Edits to a minibinder against Maricaulis curlin

The target is curlin from Maricaulis.

Target sequence: MTFSKMMLAGAALASIAFAAGEADAQSRSRVSVEQSGYGNMVEGRFDGWRNRARIAQRGDQNAAAARQDGYRNRLDIRQQGYDNWQDVLQAGLANRALTRQFGDNLTGSVYQSGNGNLVGVAQVGEGHTANTVQEGNGNILGVLQIGSGQHTTYHQIGDGNADIVVQFGWD

Starting binder: EKEQYKFVLKNKKDAELFIEYLIEFEELAAEIEKEPDKPKRFKKIEKYFILLLKKVKEKKKFKKKIK

Predicted structure:
């Protein structure tokens, strides 16, 4: 897979990888990528069955990397602005990730391992960093960063944890 | 100025509700993008967040009254 933006007409870059193994005629993963603007990039690897990914980029120089390994995982990445980076890795069953970046120089990283984990991350403004890790089952995490320069790393380990992190700051 | 708040909620449903409202943020983001003044943009975001917290707190308080 080449992470190249030299494609003419601003075509979306997406990739799908199939895991070797026993075939199920109804086991398809679906990927949707929408890109508007200049210099936006998407890299993806989608292994397993019935995973779904939606990635939308508006603005310039936004980059998203998505990987789904497993079954019925879902992700929805939306980036709007300039020079934003979002990485999402889901390994397991029925994990859901929803990420929203509105602004400039925003960095997000989501890692979900296990079953039925849900994370929502919203970054608004400039220069925020949010790194989230869920390991286990049925964990729920919400993160909201508003302003500039807010940084958080949050780990949920175990089952049934439900947490919300909210940061407001300007500089 | 920096104001930072971290909340740890015991209630799974309140966390799910917060995430549901967070996804609806796109309409507010479009309104915020129309405002060219950075301080005013962030004040609009803060007002939305306060409204979001009220919705979550009101549902939590209502559940306690039922018990």
């Amino acid at each position: 897979m080449t992470f190249s933006k030299m494609m003419l007409a601003g075509a979306a870059l997406a990739s799908i990888a199939f895991a070797a193994g026993e075939a199920d005629a109804q086991s398809r993963s679906r990927v949707s990528v929408e890109q508007s603007g200049y210099g936006n990039m998407v890299e993806g690897r989608f292994d397993g069955w019935r995973n779904r990914a939606r990635i939308a980029q508006r603005g310039d120089q936004n980059a998203a990397a998505a990987r789904q390994d497993g079954y019925r995982n879902r992700l929805d990445i939306r980036q709007q602005g300039y020079d934003n980076w979002q990485d999402v890795l889901q390994a397991g069953l029925a994990n859901r990730a929803l990420t929203r970046q509105f602004g400039d120089n925003l960095t997000g990283s989501v890692y979900q391992s296990g079953n039925g984990n849900l994370v929502g991350v919203a970054q608004v403004g400039e220069g925020h960093t949010a790194n989230t890790v869920q390991e286990g089952n049925g964990n729920i995490l919400g993160v909201l960063q508003i302003g500039s320069g807010q940084h958080t790393t949050y780990h949920q380990i175990g089952d049934g944890n439900a947490d919300i992190v909210v940061q407001f700051g300007w500089d | 100025e920096k104001e930072q708040y971290k909340f740890v909620l015991k209630n799974k449903k309140d966390a799910e509700l917060f995430i549901e409202y967070l996804i609806e943020f796109e309409e507010l983001a479009a309104e915020i993008e129309k405002e060219p003044d950075k301080p005013k943009r962030f004040k609009k975001i803060e007002k939305y967040f306060i409204l979001l917290l009220k919705k979550v707190k009101e549902k939590k308080k209502f559940k306690k009254k039922i018990k």

All structures and effects here came from computational prediction, and none was confirmed by experiment.

The first candidate changed binder Leu22 to Asn, Glu26 to Tyr and Ile45 to Val. Leu22 had lain against target Gly120, Val121, Ala122 and Leu144, Glu26 had formed a salt bridge with target Arg78, and Ile45 had touched target Ile146. Relative to the start, the edits made a better predicted binder, which became the current lead. Tyr26 reached target Arg100, Phe102 and Val124, Asn22 kept only Leu144, and Val45 met target Phe168 and Trp170. A broad ring plausibly suited that patch, though no edit was isolated.

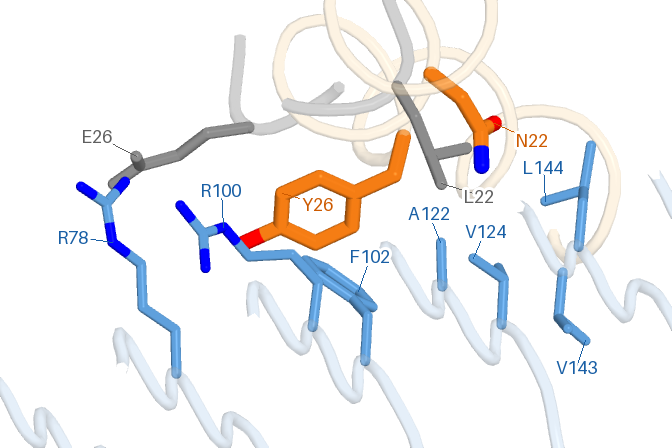
Leu22 to Asn and Glu26 to Tyr near target Arg78, Arg100, Phe102 and Leu144, with old side chains gray, new ones orange and target residues blue. Dashes in these pictures mark polar contacts in a single prediction; the text goes by what most predictions agree on, which may be fewer bonds.

Next came binder Arg41 to Ala and Leu53 to Ala. Arg41 had rested on target Trp170, while Leu53 had no steady partner on the target. The pair was predicted to make binding far worse. No reliable complex emerged; lost cover over Trp170 or weaker packing within the binder could have been responsible.

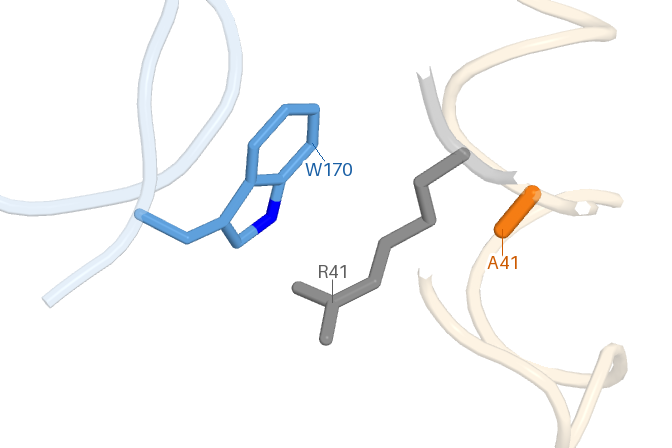
Arg41 to Ala beside target Trp170, with the variant laid onto the earlier pose.

Another candidate changed binder Leu9 to Phe and Pro39 to Glu. Leu9 had touched target Ile164 and hydrogen-bonded to its backbone, and Pro39 had made no lasting contact. This form was predicted to grip more tightly and became the current lead. Phe9 still leaned on Ile164, but its backbone bond moved to target Ala162, while Glu39 stayed off the target. The ring may have settled the end of the binder's strand, although the two edits could not be separated.

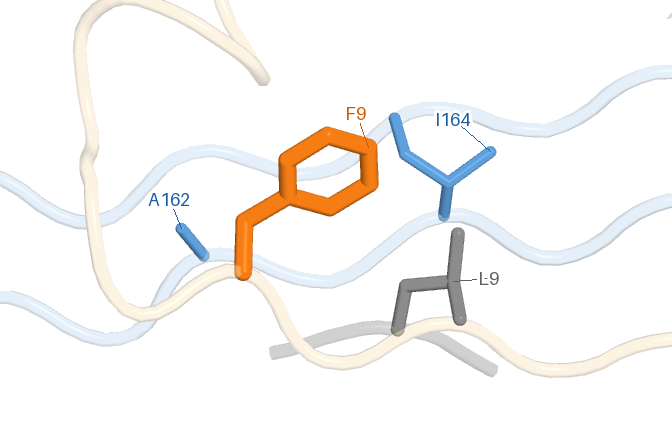
Leu9 to Phe near target Ala162 and Ile164, with the old binder laid onto the new pose.

Binder Gln4 to Pro, Phe7 to Asp and Glu46 to Asp followed. Gln4 had touched target Val165 and hydrogen-bonded to Gln167, Phe7 had paired backbones with target Ile164 and covered it and Val166, and Glu46 had no regular contact. The prediction was a far worse binder, with no dependable placement on the target. Proline lacks a backbone NH and fits strands poorly, and aspartate is ill suited to a greasy surface, so either could have upset the pairing.

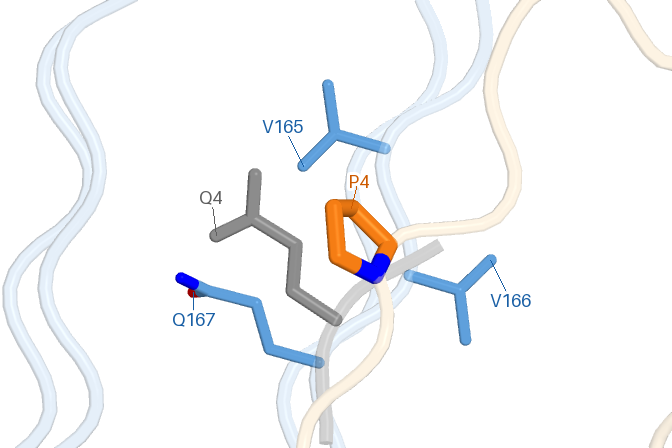
Gln4 to Pro near target Val165, Val166 and Gln167.

Binder Phe7 to Leu was then tried alone, at that same spot over target Ile164 and Val166. Relative to the current lead, it made a better predicted binder and was carried forward. Leu7 kept the backbone bond and the side-chain contacts. Elsewhere, binder Lys2 gained a hydrogen bond to the backbone of target Ser148, and binder Glu20 a salt bridge to target Arg96. A smaller hydrophobe perhaps let the binder seat more comfortably.

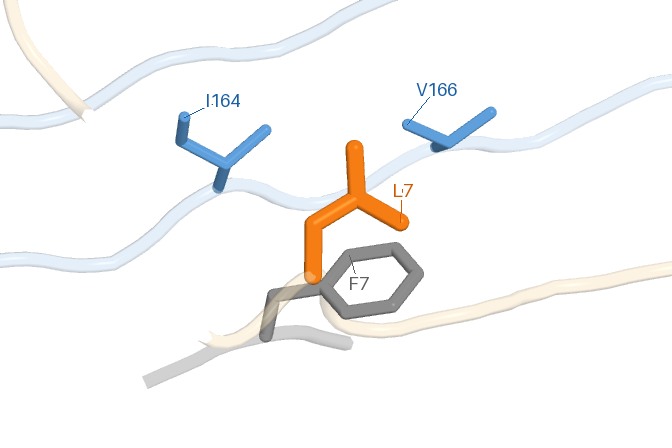
Phe7 to Leu against target Ile164 and Val166.

The next edit was binder Glu3 to Asp. Glu3 had lain against target Phe168 and shared a backbone hydrogen bond with it. The edit was predicted to make the design bind worse. Asp3 kept the same contacts, so these did not explain the drop; aspartate's weaker preference for strands might.

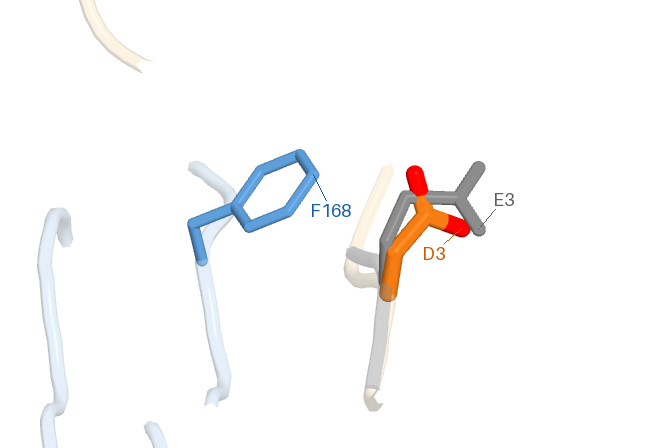
Glu3 to Asp beside target Phe168.

Binder Lys6 to Leu came together with Glu33 to Val. Lys6 had hydrogen-bonded to target Tyr154. Glu33 had touched target Gly125 and Trp170, with hydrogen bonds to Trp170 and the Gly147 backbone. This form was expected to grip less tightly. Leu6 only grazed the target, and Val33 sat on target Val124 and Gly125, away from Trp170. Both positions gave up hydrogen bonds, so either might have mattered.

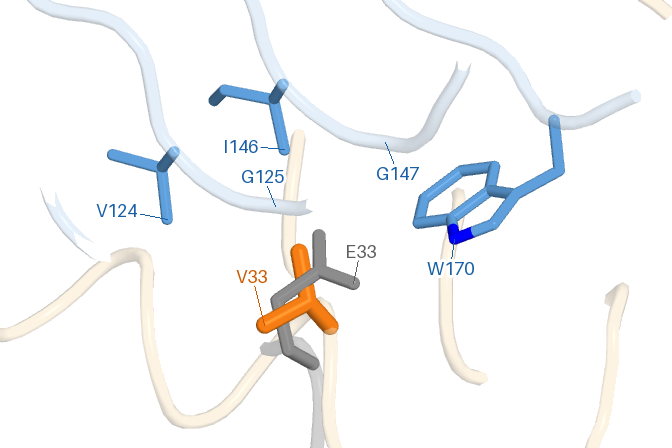
Glu33 to Val near target Val124, Gly125, Gly147 and Trp170.

Binder Glu33 to Met then altered the partner of target Gly147 and Trp170 on its own. The computed result was a far worse binder. Met33 still touched target Gly125, Gly147 and Trp170, but without the hydrogen bonds, and binder Lys2 lost its bond to target Ser148. Filling the space was apparently not enough at a site that called for a good hydrogen-bond acceptor.

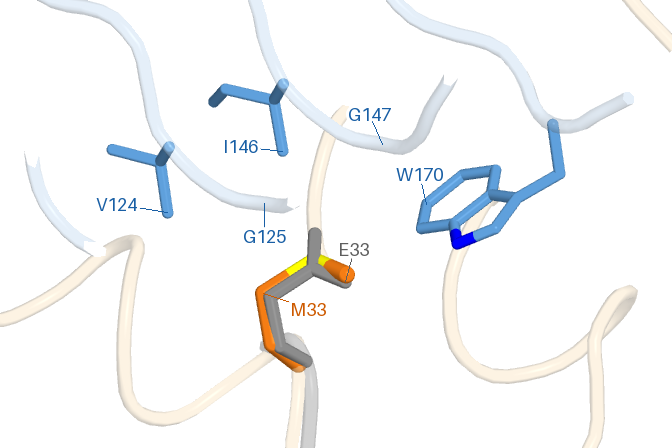
Glu33 to Met near target Gly125, Gly147 and Trp170.

Binder Glu1 to Asp changed a residue that had made a backbone hydrogen bond with target Trp170. Relative to the current lead, it gave a roughly equivalent predicted binder and was not kept. Asp1 merely brushed target Phe168, Gly169 and Trp170, suggesting that this terminal bond counted for little.

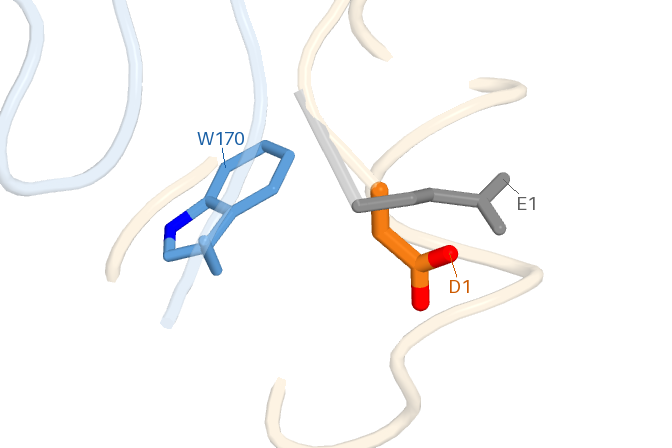
Glu1 to Asp near target Trp170.

The following candidate combined binder Glu20 to Ala, Ile23 to Phe and Phe42 to Thr. Glu20 had paired with target Arg96, Ile23 had touched target Leu98, Arg100 and Gly120, and Phe42 had covered target Phe168, Gly169 and Trp170. The edits were predicted to make it bind far worse. Phe23 spread onto target Thr99 and Val121, but Ala20 lost the salt bridge and Thr42 hardly reached the target. Those losses may have outweighed the added packing, though the blame could not be assigned.

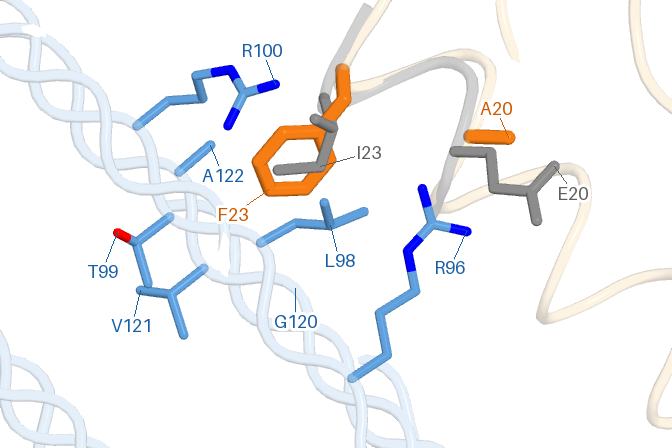
Ile23 to Phe and Glu20 to Ala near target Arg96, Leu98, Arg100 and Gly120.

Binder Glu1 to Arg returned to the residue bonded to the backbone of target Trp170. The arginine form was predicted to grip more tightly and became the current lead. Arg1 made the same bond, so the contacts offered no explanation. Since aspartate had changed little, a positive charge near target Asp171 at the chain's end was one possible reason.

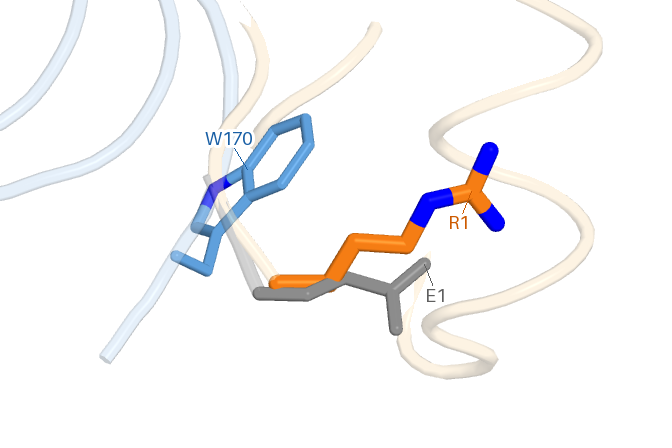
Glu1 to Arg near target Trp170.

Binder Ile23 to Leu, Glu33 to Arg, Arg41 to Tyr and Phe42 to Tyr were made together. Ile23 had sat by target Leu98, Arg100 and Gly120, and the other three had all touched target Trp170. The prediction was a far worse binder, and no trustworthy complex formed. Losing the acceptor at binder position 33 was a reasonable suspect, given the methionine result, but any of the edits could have contributed.

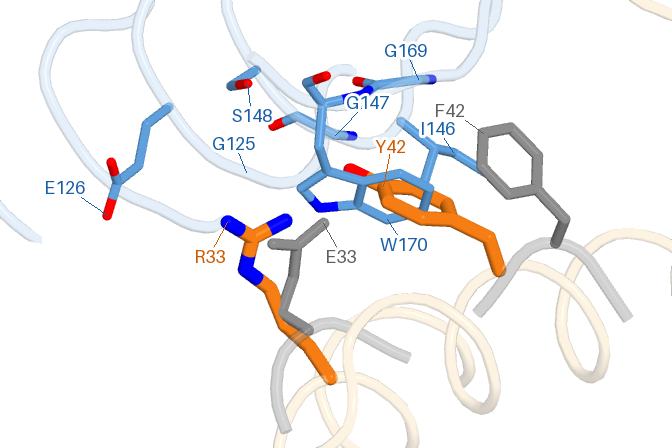
Glu33 to Arg and Phe42 to Tyr near target Gly147, Gly169 and Trp170, with the variant laid onto the earlier pose.

Then came binder Ile19 to Val, Arg41 to Ala and Phe42 to Thr. Ile19 had touched target Leu141, Gly142 and Ile164, Arg41 target Trp170, and Phe42 the target stretch from Phe168 to Trp170. Relative to the current lead, this made a poorer predicted binder. Val19 met target Leu118 and Ile164, Ala41 still touched Trp170, and Thr42 kept only Phe168. Shrinking all three side chains probably thinned the packing. Ala41 did allow a complex here, so it had not necessarily caused the earlier loss of one.

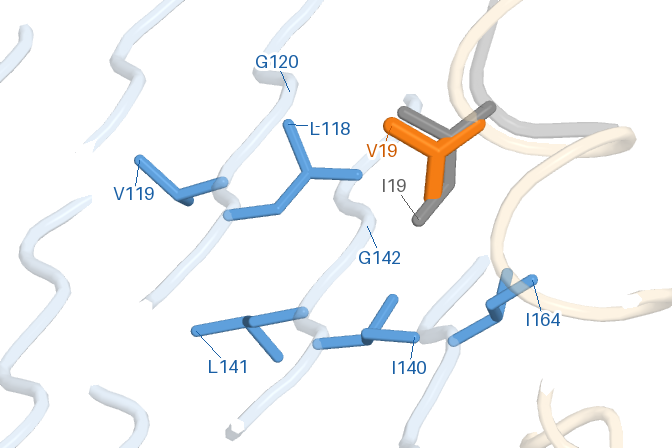
Ile19 to Val near target Leu118, Leu141, Gly142 and Ile164.

Another candidate carried binder Ile23 to Phe, Ala30 to Lys, Phe42 to Thr and Glu58 to Asn. Ile23 had touched target Leu98, Arg100 and Gly120, Ala30 target Phe102, and Phe42 target Phe168 through Trp170; Glu58 had no steady contact. The set was predicted to make it bind better, and it became the current lead. Phe23 added target Ala122 and Lys30 added target Val124, while Thr42 barely met Trp170 and Asn58 stayed clear. Larger side chains may have covered the small target residues more fully. Phe23 and Thr42 had also appeared in a far poorer candidate, which hinted that losing Glu20 had hurt there, though other differences left this uncertain.

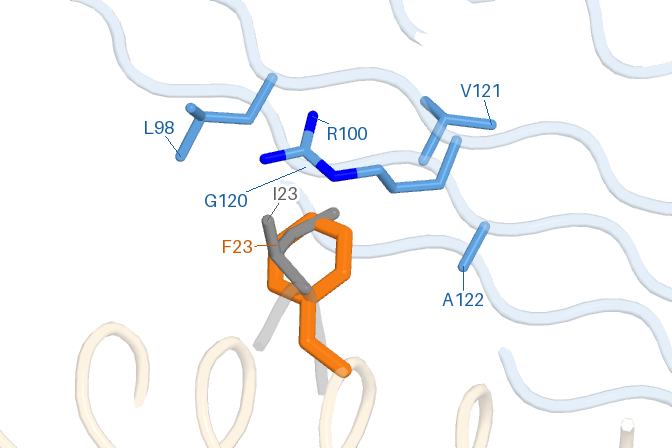
Ile23 to Phe near target Leu98, Arg100, Gly120 and Ala122.

Binder Gln4 to Asn, Lys12 to Ala, Ala15 to Val and Arg41 to Phe came next. Gln4 had hydrogen-bonded to target Gln167, Lys12 and Ala15 had rested on target Ile140, and Arg41 on target Trp170. This form was predicted to grip far less tightly. The binder shifted: Asn4 bonded to target Gln150 and Trp170, Ala12 paired with target Ala162, and Val15 and Phe41 touched wider patches, while binder Lys2 lost its bonds to target Ser148 and Gly149. Extra bulk at position 15 may have helped push the strand out of register.

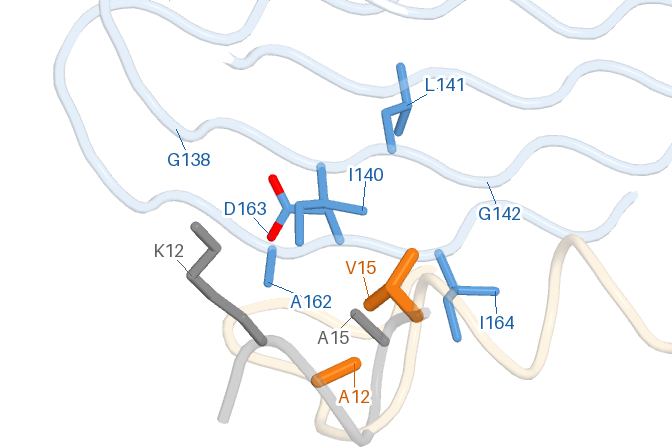
Ala15 to Val and Lys12 to Ala near target Ile140, Ala162 and Ile164.

Binder Leu7 to Asn, Val8 to Ser, Glu33 to Asp and Arg41 to Val formed another set. Leu7 had paired with and covered target Ile164, Val8 had skimmed target Ala162 and Asp163, and Glu33 and Arg41 had met target Trp170. The computed outcome was a far worse binder with no credible docked position. Polar replacements may have weakened the strand, and aspartate may have been too short to reach Trp170.

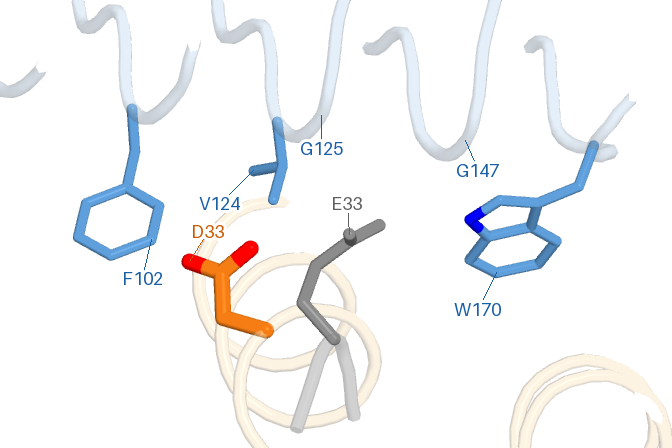
Glu33 to Asp near target Val124, Gly147 and Trp170, with the variant laid onto the earlier pose.

Binder Lys6 to Leu was tried by itself, replacing the residue hydrogen-bonded to target Tyr154. Relative to the current lead, it made an about equivalent predicted binder and was not adopted. Leu6 lay against Tyr154 without the bond, which therefore seemed dispensable. That pointed to Val33 as the likelier problem in the earlier pair, although the background had since changed.

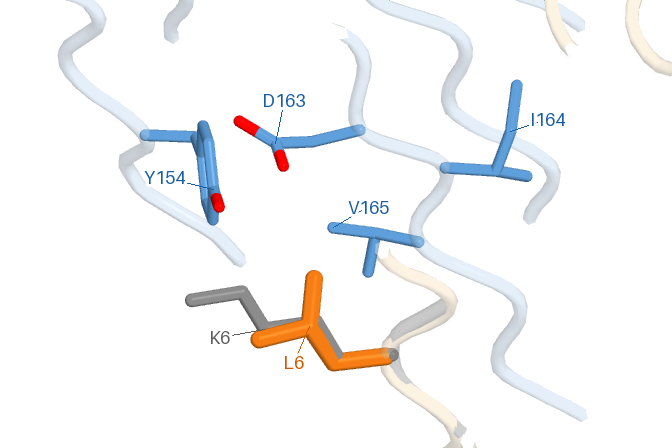
Lys6 to Leu near target Tyr154, Asp163 and Val165.

Binder Lys6 to Ile, Phe9 to Ser and Glu33 to Arg were also combined. Lys6 had bonded to target Tyr154, Phe9 had paired with target Ala162 and touched Ile164, and Glu33 had touched target Val124 and bonded to Trp170. The edits were predicted to make it bind far worse. The binder moved, leaving Ile6 just brushing target Val166, Ser9 on Ile164 without the backbone bond, and Arg33 faintly near target Gln80 and Asp104. Losing the ring and the acceptor together plausibly loosened both ends of the interface.

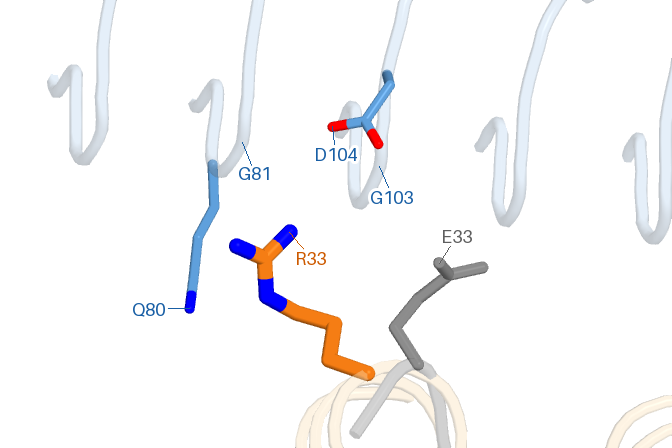
Glu33 to Arg near target Gln80, Gly81, Gly103 and Asp104, with the old binder laid onto the new pose.

The best design overall was the current lead, carrying Glu1 to Arg, Phe7 to Leu, Leu9 to Phe, Leu22 to Asn, Ile23 to Phe, Glu26 to Tyr, Ala30 to Lys, Pro39 to Glu, Phe42 to Thr, Ile45 to Val and Glu58 to Asn. It was predicted to bind far better than the start, with a confidently modelled interface.

Final binder: RKEQYKLVFKNKKDAELFIEYNFEFYELAKEIEKEPDKEKRTKKVEKYFILLLKKVKNKKKFKKKIK

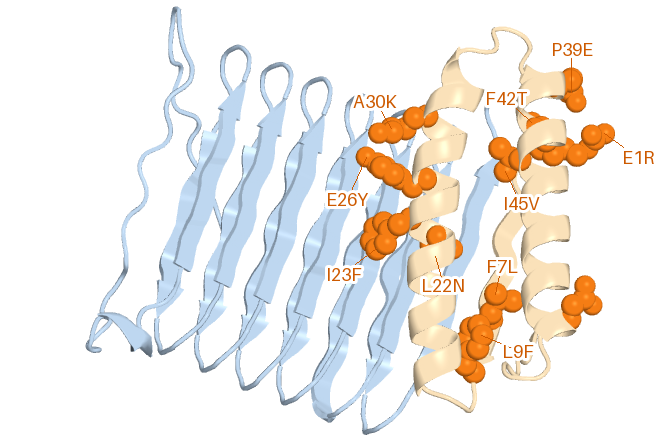
The whole final complex, with the target pale blue, the binder pale orange and side chains that differ from the start as orange spheres.

Overall, the predictions favored a binder strand paired along target Ala162 to Phe168, with Glu over Asp at binder position 3, Leu at 7 and a large hydrophobe at 9 covering target Ile164. Position 6 tolerated Leu, and Arg was preferred at 1. On the target face running from Leu98 to Val124, they favored aromatics at binder positions 23 and 26 with Lys at 30, though these only ever arrived with other edits. Around target Trp170, the clearest preference was Glu at binder position 33, since every candidate replacing it fared worse; those replacing Arg41 did too, always alongside other edits. The predictions argued against proline in the strand, polar residues at 7 or 9, and combinations that moved the binder out of its pairing, even when individual side chains touched more of the target.